Q: How does a small protein grip a site where exposed strand backbones and hydrophobic side chains lie among charged loops? The target is a bacterial PAAR domain-containing protein, and its partner is an 81-residue minibinder.

Target: MKVIIVGDSLNNGGTVITGSQDPEVNLDLFAAVGDKVICHIHGESEIVEGSPEATIDDRAIALEGHKTLCGCSLVASKKRILTFEIHPDQPGNLKIYTK

Starting binder: GSVIARARVTDARIEGDEVIFDFTLRGRRGTIIRFRVTADKSDLPESLLSRVESFKGKDVDIEIEEDDDDLRMTARLISAQ

Predicted complex (target, then binder):
Amino acid sequence: MKVIIVGDSLNNGGTVITGSQDPEVNLDLFAAVGDKVICHIHGESEIVEGSPEATIDDRAIALEGHKTLCGCSLVASKKRILTFEIHPDQPGNLKIYTK
Amino acid sequence: GSVIARARVTDARIEGDEVIFDFTLRGRRGTIIRFRVTADKSDLPESLLSRVESFKGKDVDIEIEEDDDDLRMTARLISAQ
């Protein structure tokens, strides 16, 4: 599903104003529940819906189609799909990683 | 391009036909990202299935690949000897 970042739109016009401020892992500007939006119809509002499977500082990450308090929906400006995959090593080739 | 980040496995278990991993990733500015990955047992080799719970508390490498259209995070689970 597409992620929402700062500067993305609402379906009725408007924009996402706040988001994550940590660029080091390509997660900067990600929006989450509680982040601020300006709706062109309803004025200032906030994101109230997010992914059940991913959080930033305990706030669910917002995805395209998620709702704001004013009842509008978020629209992603980019095709930024956040995908999580698990890849075991090849059979017979084991590598050891330590913390 | 791509970068490698280190995440901690905070939970790892089998529930029915699913394998569940929870990860915590910390950004340089202290942002904490938590995410859950679920896979079918049938998609994973037996050598991994027998060791799932041993990953709890371990660090893993997350490959983060970004291009103009996609952000992909891939965890590579490596068996310890």
């Amino acid at each position: 599903m597409k992620v929402i970042i700062v500067g993305d739109s609402l379906n009725n016009g408007g924009t996402v104003i706040t988001g994550s401020q940590d660029p080091e892992v390509n997660l900067d500007l990600f929006a989450a529940v509680g982040d601020k939006v300006i709706c062109h119809i309803h004025g200032e509002s906030e994101i109230v819906e997010g992914s059940p499977e991913a959080t930033i500082d305990d706030r669910a990450i917002a995805l395209e189609g998620h709702k704001t308090l004013c009842g509008c929906s978020l629209v992603a400006s980019k095709k930024r799909i956040l995908t999580f995959e698990i890849h075991p090593d090849q059979p017979g080739n084991l590598k050891i990683y330590t913390k | 391009g791509s970068v490698i980040a280190r995440a901690r496995v905070t939970d790892a278990r089998i529930e029915g036909d699913e394998v569940i991993f929870d990860f915590t990733l910390r950004g340089r500015r202290g942002t904490i990202i938590r995410f859950r990955v679920t896979a079918d047992k049938s998609d994973l080799p037996e050598s991994l299935l027998s060791r799932v719970e041993s990953f709890k508390g371990k660090d893993v490498d997350i490959e983060i690949e970004e291009d103009d259209d996609d952000l992909r995070m891939t965890a590579r689970l490596i068996s310890a000897q």

A: Initially, binder strands 3 and 5 pair with the target's backbone along Glu53 to Asp57 and Ile81 to His87, while binder side chains cover target Leu82, Phe84 and Ile86. All structures and outcomes here are computed, not measured.

Q: The first design is Gly27Thr + Ile78Pro. Binder Gly27, in strand 2, grazes target Asp22, and loop residue Ile78 rests on target Lys95. Is predicted binding stronger, weaker or unchanged?

A: Stronger, by prediction, so this becomes the working design. The pose shifts, Thr27 hydrogen-bonds to target Asp22 and meets Glu24, and Pro78 only brushes target Asp89. The new hydroxyl plausibly helps, but neither substitution is tested alone.

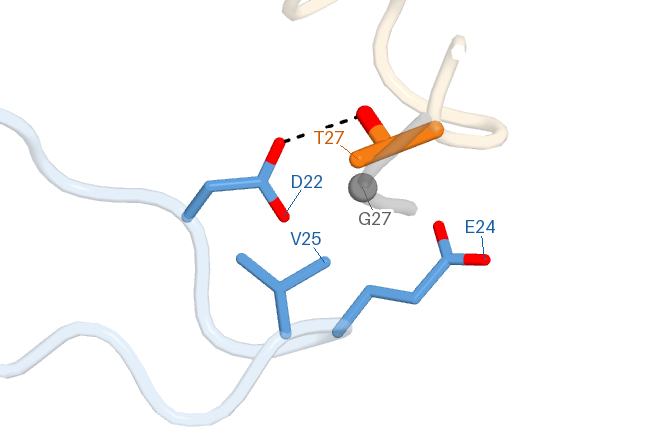
Gly27Thr near target Asp22, Glu24 and Val25, with old side chains gray, new ones orange and target residues blue. Each close-up shows one of several predicted models, with close polar atoms joined by dashes; the description keeps to bonds found in a majority of the models.

Q: In this pose, Glu66 in strand 4 hardly reaches target Asn26. Does Glu66Asp make a better binder?

A: Yes, it is predicted to, and it is kept. Asp66 hydrogen-bonds to target Asn26 and forms a salt bridge with Arg80. The shorter side chain seems to place the same charge more usefully.

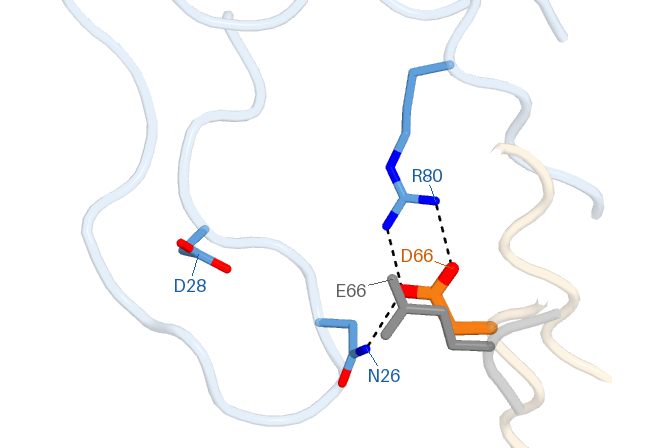
Glu66Asp near target Asn26, Asp28 and Arg80.

Q: Could Phe35Trp + Leu77Lys boost affinity? Phe35, in strand 3, lies against target Ala54 and Phe84. Loop residue Leu77 covers target Ile86 and makes backbone bonds to His87 and Asp89.

A: No, predicted binding drops sharply. Trp35 keeps the same partners, but Lys77 loses those of leucine and just skims target Asn93. Trading a hydrophobic contact for a charge may be costly, though the larger ring could also hurt.

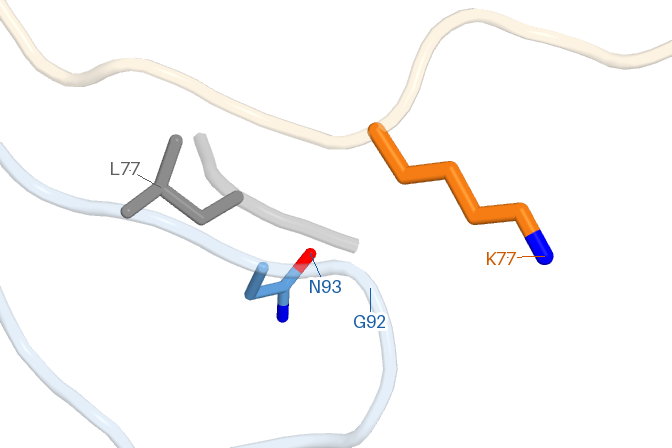
Leu77Lys near target Gly92 and Asn93, with the old binder overlaid on the new pose.

Q: Arg36, in strand 3, pairs with the backbone of target Glu53, and helix residue Leu48 touches target Pro88. Is Arg36Pro + Leu48Phe stronger, weaker or the same?

A: Weaker, by prediction. Phe48 adds contact with target Ile96, while Pro36 touches target Glu53 and Ala54 without the backbone bond. Proline has no amide hydrogen, so it probably interrupts strand pairing.

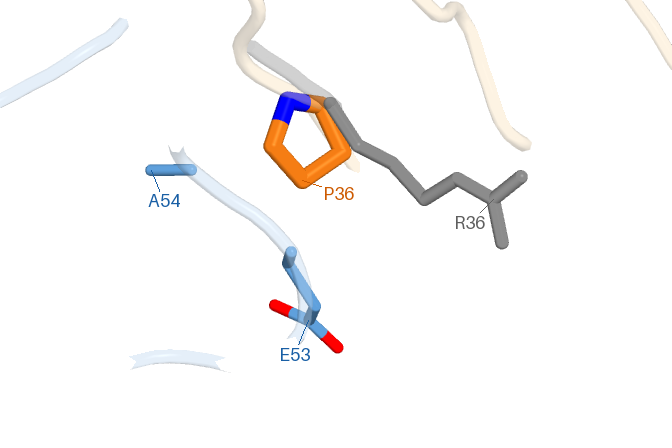
Arg36Pro beside target Glu53 and Ala54.

Q: Does Met73Phe + Ser79Pro improve on the working design? Met73, in strand 5, sits on target Leu82 and Phe84, and loop residue Ser79 bonds to the backbone of target Asp89.

A: Yes, modelled binding improves, and both carry forward. Phe73 retains methionine's contacts and the backbone bonds to target Thr83 and Glu85, and also reaches Val25. Pro79 has no lasting contact. The ring may fill this hydrophobic patch better, though proline could contribute.

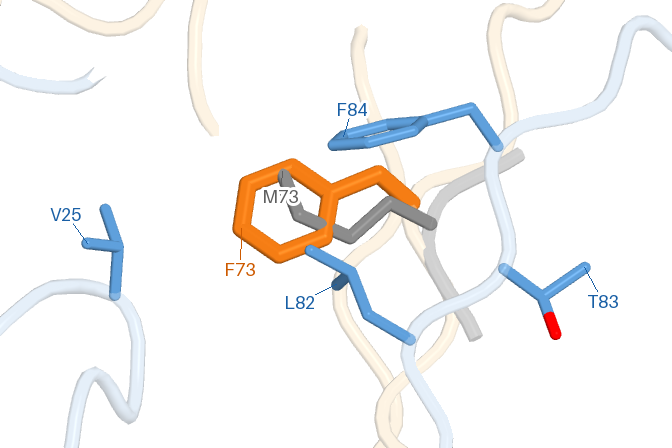
Met73Phe among target Val25, Leu82, Thr83 and Phe84.

Q: Asp66Asn + Phe73Glu replaces the acid paired with target Arg80 and the ring on that patch. Could it strengthen binding?

A: No, binding is much weaker in the model. The pose shifts, Asn66 makes no salt bridge, and Glu73 gives up the patch and its backbone bonds, touching target Lys99 instead. A carboxylate is probably too costly to bury there.

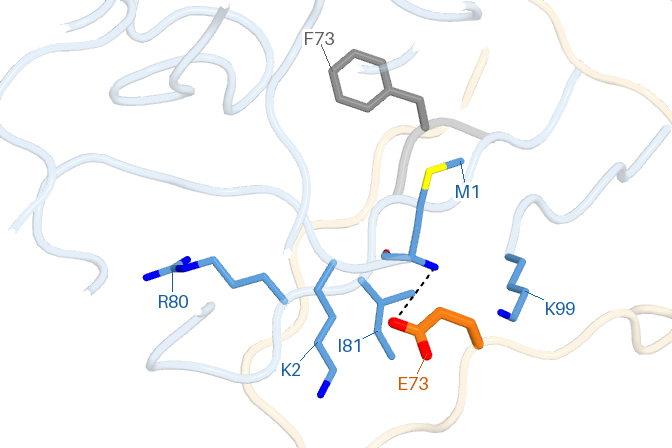
Phe73Glu with target Arg80, Ile81 and Lys99, the old binder overlaid on the new pose.

Q: In strand 3, Ile32 and Arg34 bond to the backbone of target Asp57 and Thr55, and the arginine forms a salt bridge with target Asp58. Is Ile32Tyr + Arg34Met stronger, weaker or no different?

A: It is predicted to be weaker. The backbone bonds survive, but Tyr32 adds no contact and neutral Met34 loses the salt bridge, which may explain the decline.

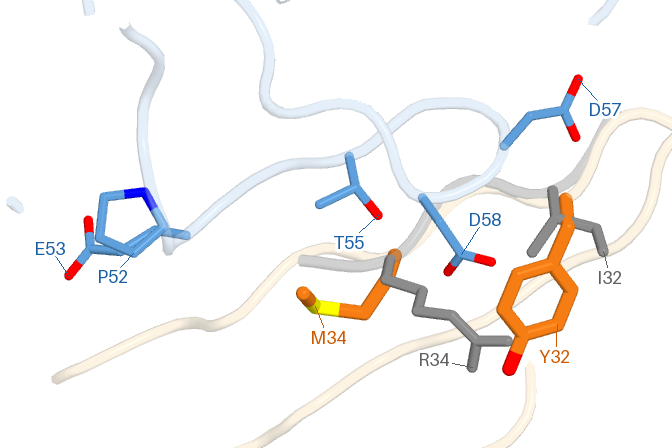
Ile32Tyr + Arg34Met near target Thr55, Asp57 and Asp58.

Q: Does Phe35Tyr alone, at the ring facing target Ala54 and Phe84, make a better binder?

A: No, it is expected to be poorer. Tyr35 has the same partners, so the contacts offer no explanation. Perhaps its hydroxyl crowds the site or sheds water without finding a hydrogen bond.

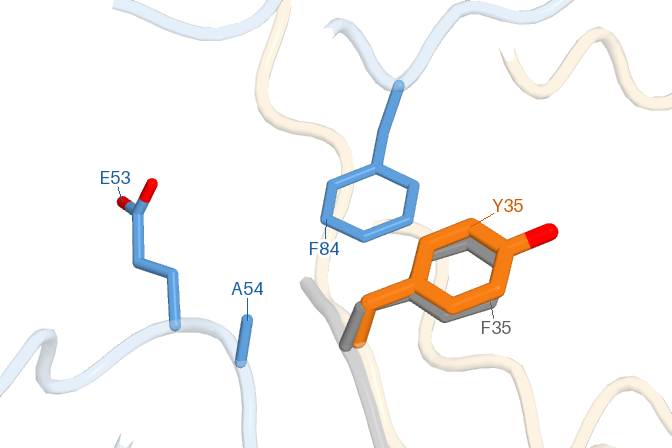
Phe35Tyr near target Glu53, Ala54 and Phe84.

Q: Phe21, in strand 2, leans on target Ile86. Asp70, in strand 5, touches target Ile81 and hydrogen-bonds to Thr83. Could Phe21Met + Asp70Gly raise affinity?

A: No, computed binding is far weaker. Met21 still meets Ile86, but Gly70 loses the hydrogen bond, and binder Asp69 loses its backbone bond to target Ile81. Glycine may loosen the strand, and losing the ring may also matter.

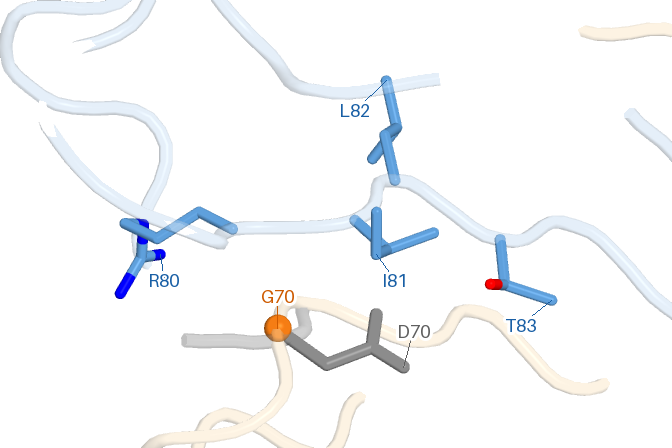
Asp70Gly beside target Arg80, Ile81, Leu82 and Thr83.

Q: Val37, in strand 3, nestles among target Phe84, Glu85, Ile86 and Thr98, while Asp66 pairs with target Arg80. Where does Val37Ile + Asp66Gln fall: stronger, weaker or unchanged?

A: Far weaker, as modelled. Ile37 keeps its other neighbours but loses target Thr98. Gln66 hydrogen-bonds to target Asn26 but has no charge to offer Arg80. The missing salt bridge and an awkward fit for the extra methyl group are both plausible causes.

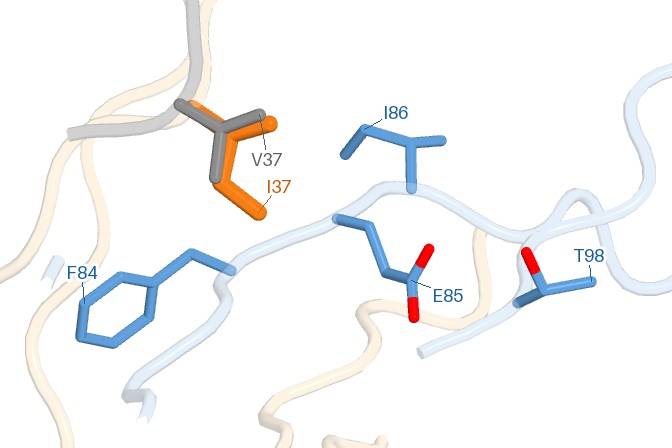
Val37Ile among target Phe84, Glu85, Ile86 and Thr98.

Q: Does Phe21Ile by itself, replacing the ring that leans on target Ile86, give a better binder?

A: No, it is predicted to be far poorer. Ile21 scarcely reaches Ile86, suggesting that a short, branched side chain cannot span the space the ring fills. Being hydrophobic does not seem to be enough at this position.

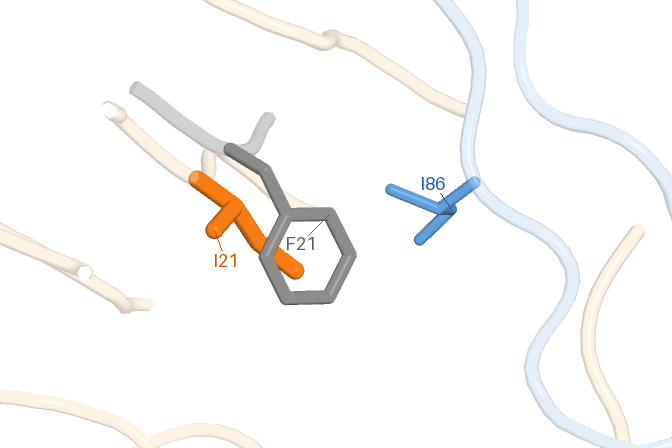
Phe21Ile near target Ile86.

Q: Arg28Asn + Pro45Glu changes two binder loops. Arg28 lies along target Glu24 and bonds to it through its own backbone, and Pro45 rests on target Pro88. Could this boost binding?

A: No, the model expects binding to fall. Asn28 keeps those contacts and adds a hydrogen bond to target Glu24, but Glu45 finds no stable partner. The new polar bond may not repay the loss of nonpolar contact between the prolines.

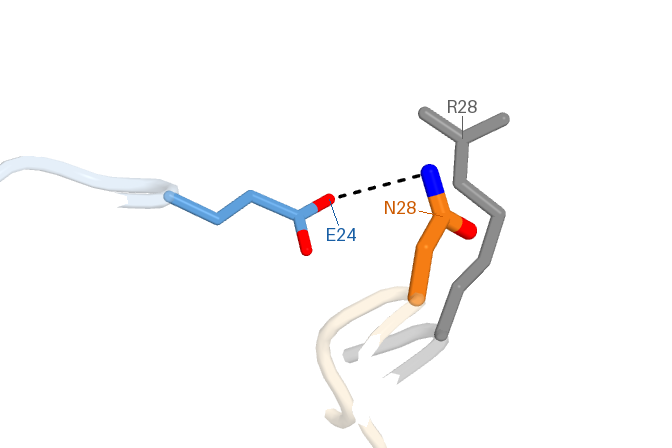
Arg28Asn beside target Glu24.

Q: Phe23, in strand 2, also lies on target Ile86, and Phe73 covers target Val25, Leu82 and Phe84. Is Phe23Lys + Phe73Tyr stronger, weaker or level?

A: Much weaker, by prediction. Lys23 makes only glancing contact with Ile86. Tyr73 stays on Leu82 and Phe84, but trades the packing against Val25 for a hydrogen bond to its backbone. Both substitutions bring polar groups into hydrophobic surroundings, so either could be responsible.

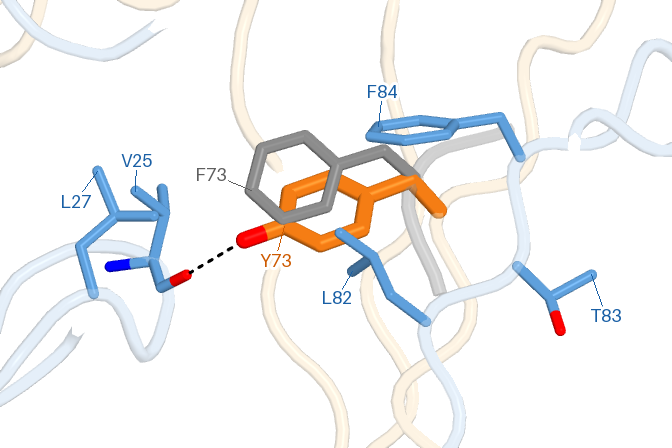
Phe73Tyr among target Val25, Leu27, Leu82, Thr83 and Phe84.

Q: Asp66 holds the salt bridge to target Arg80, and loop residue Pro79 has no regular partner. Is Asp66Glu + Pro79Arg better than the working design?

A: No, computed binding is far poorer. Glu66 hydrogen-bonds to target Asn26 but loses the salt bridge, and Arg79 merely grazes target Asp89. That agrees with the earlier preference for aspartate over glutamate, although the arginine may share the blame.

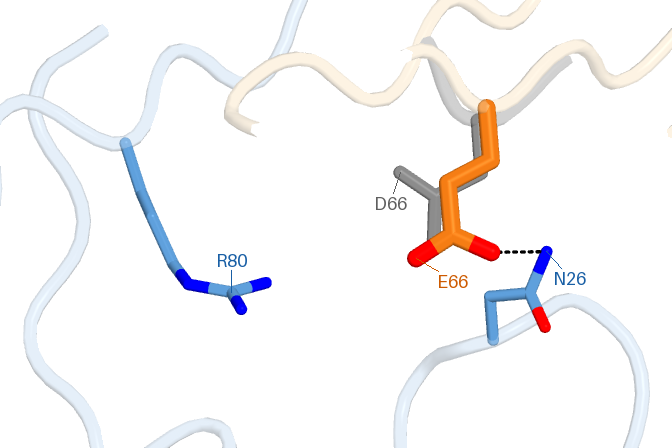
Asp66Glu near target Asn26 and Arg80.

Q: Could Phe21Met + Leu71Trp increase affinity? Phe21 meets target Ile86, while Leu71, in strand 5, sits against target Asn26, Phe30 and Leu82 and pairs with the backbone of Ile81 and Thr83.

A: No, predicted binding falls steeply. Met21 still touches Ile86, and Trp71 keeps all of leucine's partners and adds target Arg80, so the contacts do not account for it. Tryptophan may be too bulky, or flexible methionine may be a poor stand-in for the ring.

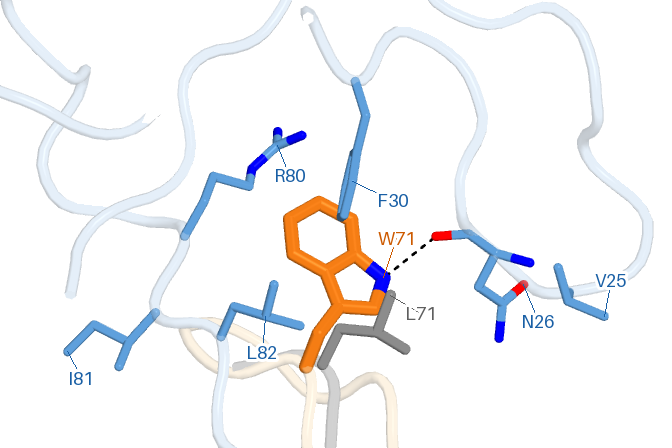
Leu71Trp among target Asn26, Phe30, Arg80 and Leu82.

Q: Arg34 pairs with the backbone of target Thr55 and the charge of Asp58, and Arg76, in strand 5, only skims target His87. Is Arg34Pro + Arg76Leu stronger, weaker or unchanged?

A: Far weaker in the model, which cannot place the binder reliably, so no new contacts can be described. Proline at 34 would remove both a backbone donor and the positive charge, plausibly disrupting strand 3, but the effect of Leu76 cannot be separated out.

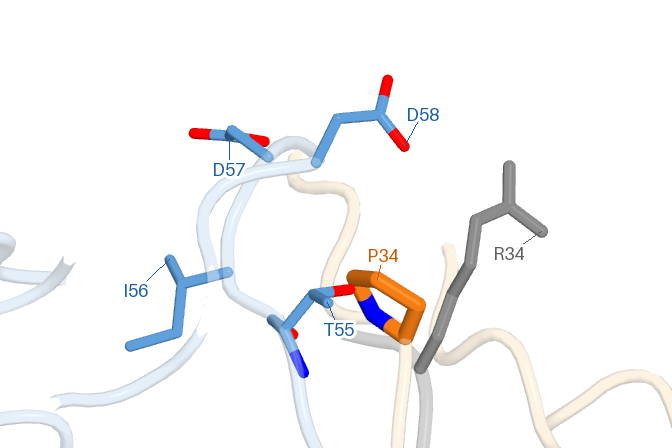
Arg34Pro near target Thr55, Ile56, Asp57 and Asp58, with the variant overlaid on the earlier design's pose.

Q: Which design comes out best overall?

A: The one carrying Gly27Thr + Glu66Asp + Met73Phe + Ile78Pro + Ser79Pro. It is predicted to bind far better than the starting binder, and its interface is modelled with confidence.

Final binder: GSVIARARVTDARIEGDEVIFDFTLRTRRGTIIRFRVTADKSDLPESLLSRVESFKGKDVDIEIEDDDDDLRFTARLPPAQ

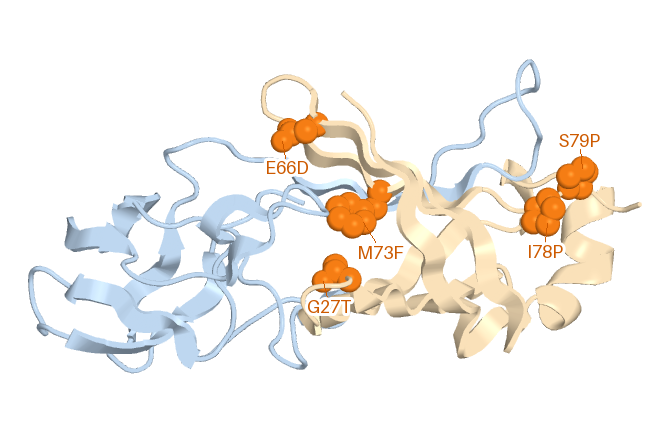
The whole final complex, with the target pale blue, the binder pale orange and side chains that differ from the start as orange spheres.

Q: What does this target want from a binder?

A: The predictions favor unbroken backbone pairing on both sides: binder strand 3 with target Glu53, Thr55 and Asp57, and strand 5 with target Ile81 to His87. They also favor closely fitted hydrophobic side chains, with binder Phe21, Phe23 and Leu77 on target Ile86, binder Phe35 and Val37 on target Phe84, and binder Leu71 and Phe73 on target Leu82.

Around that core, they favor a short acid at binder position 66 for target Arg80, arginine at 34 for target Asp58, and threonine at 27 for target Asp22. The evidence is cleanest at 21, 35 and 66, where substitutions stand alone, and the rest is inferred from pairs.

Predicted binding suffers in designs that put proline or glycine in the pairing strands, bring charges, hydroxyls or tryptophan into the hydrophobic contacts, or give up the salt bridges at 34 and 66. An extra contact is no guarantee of improvement, since several designs gain one and still fare worse.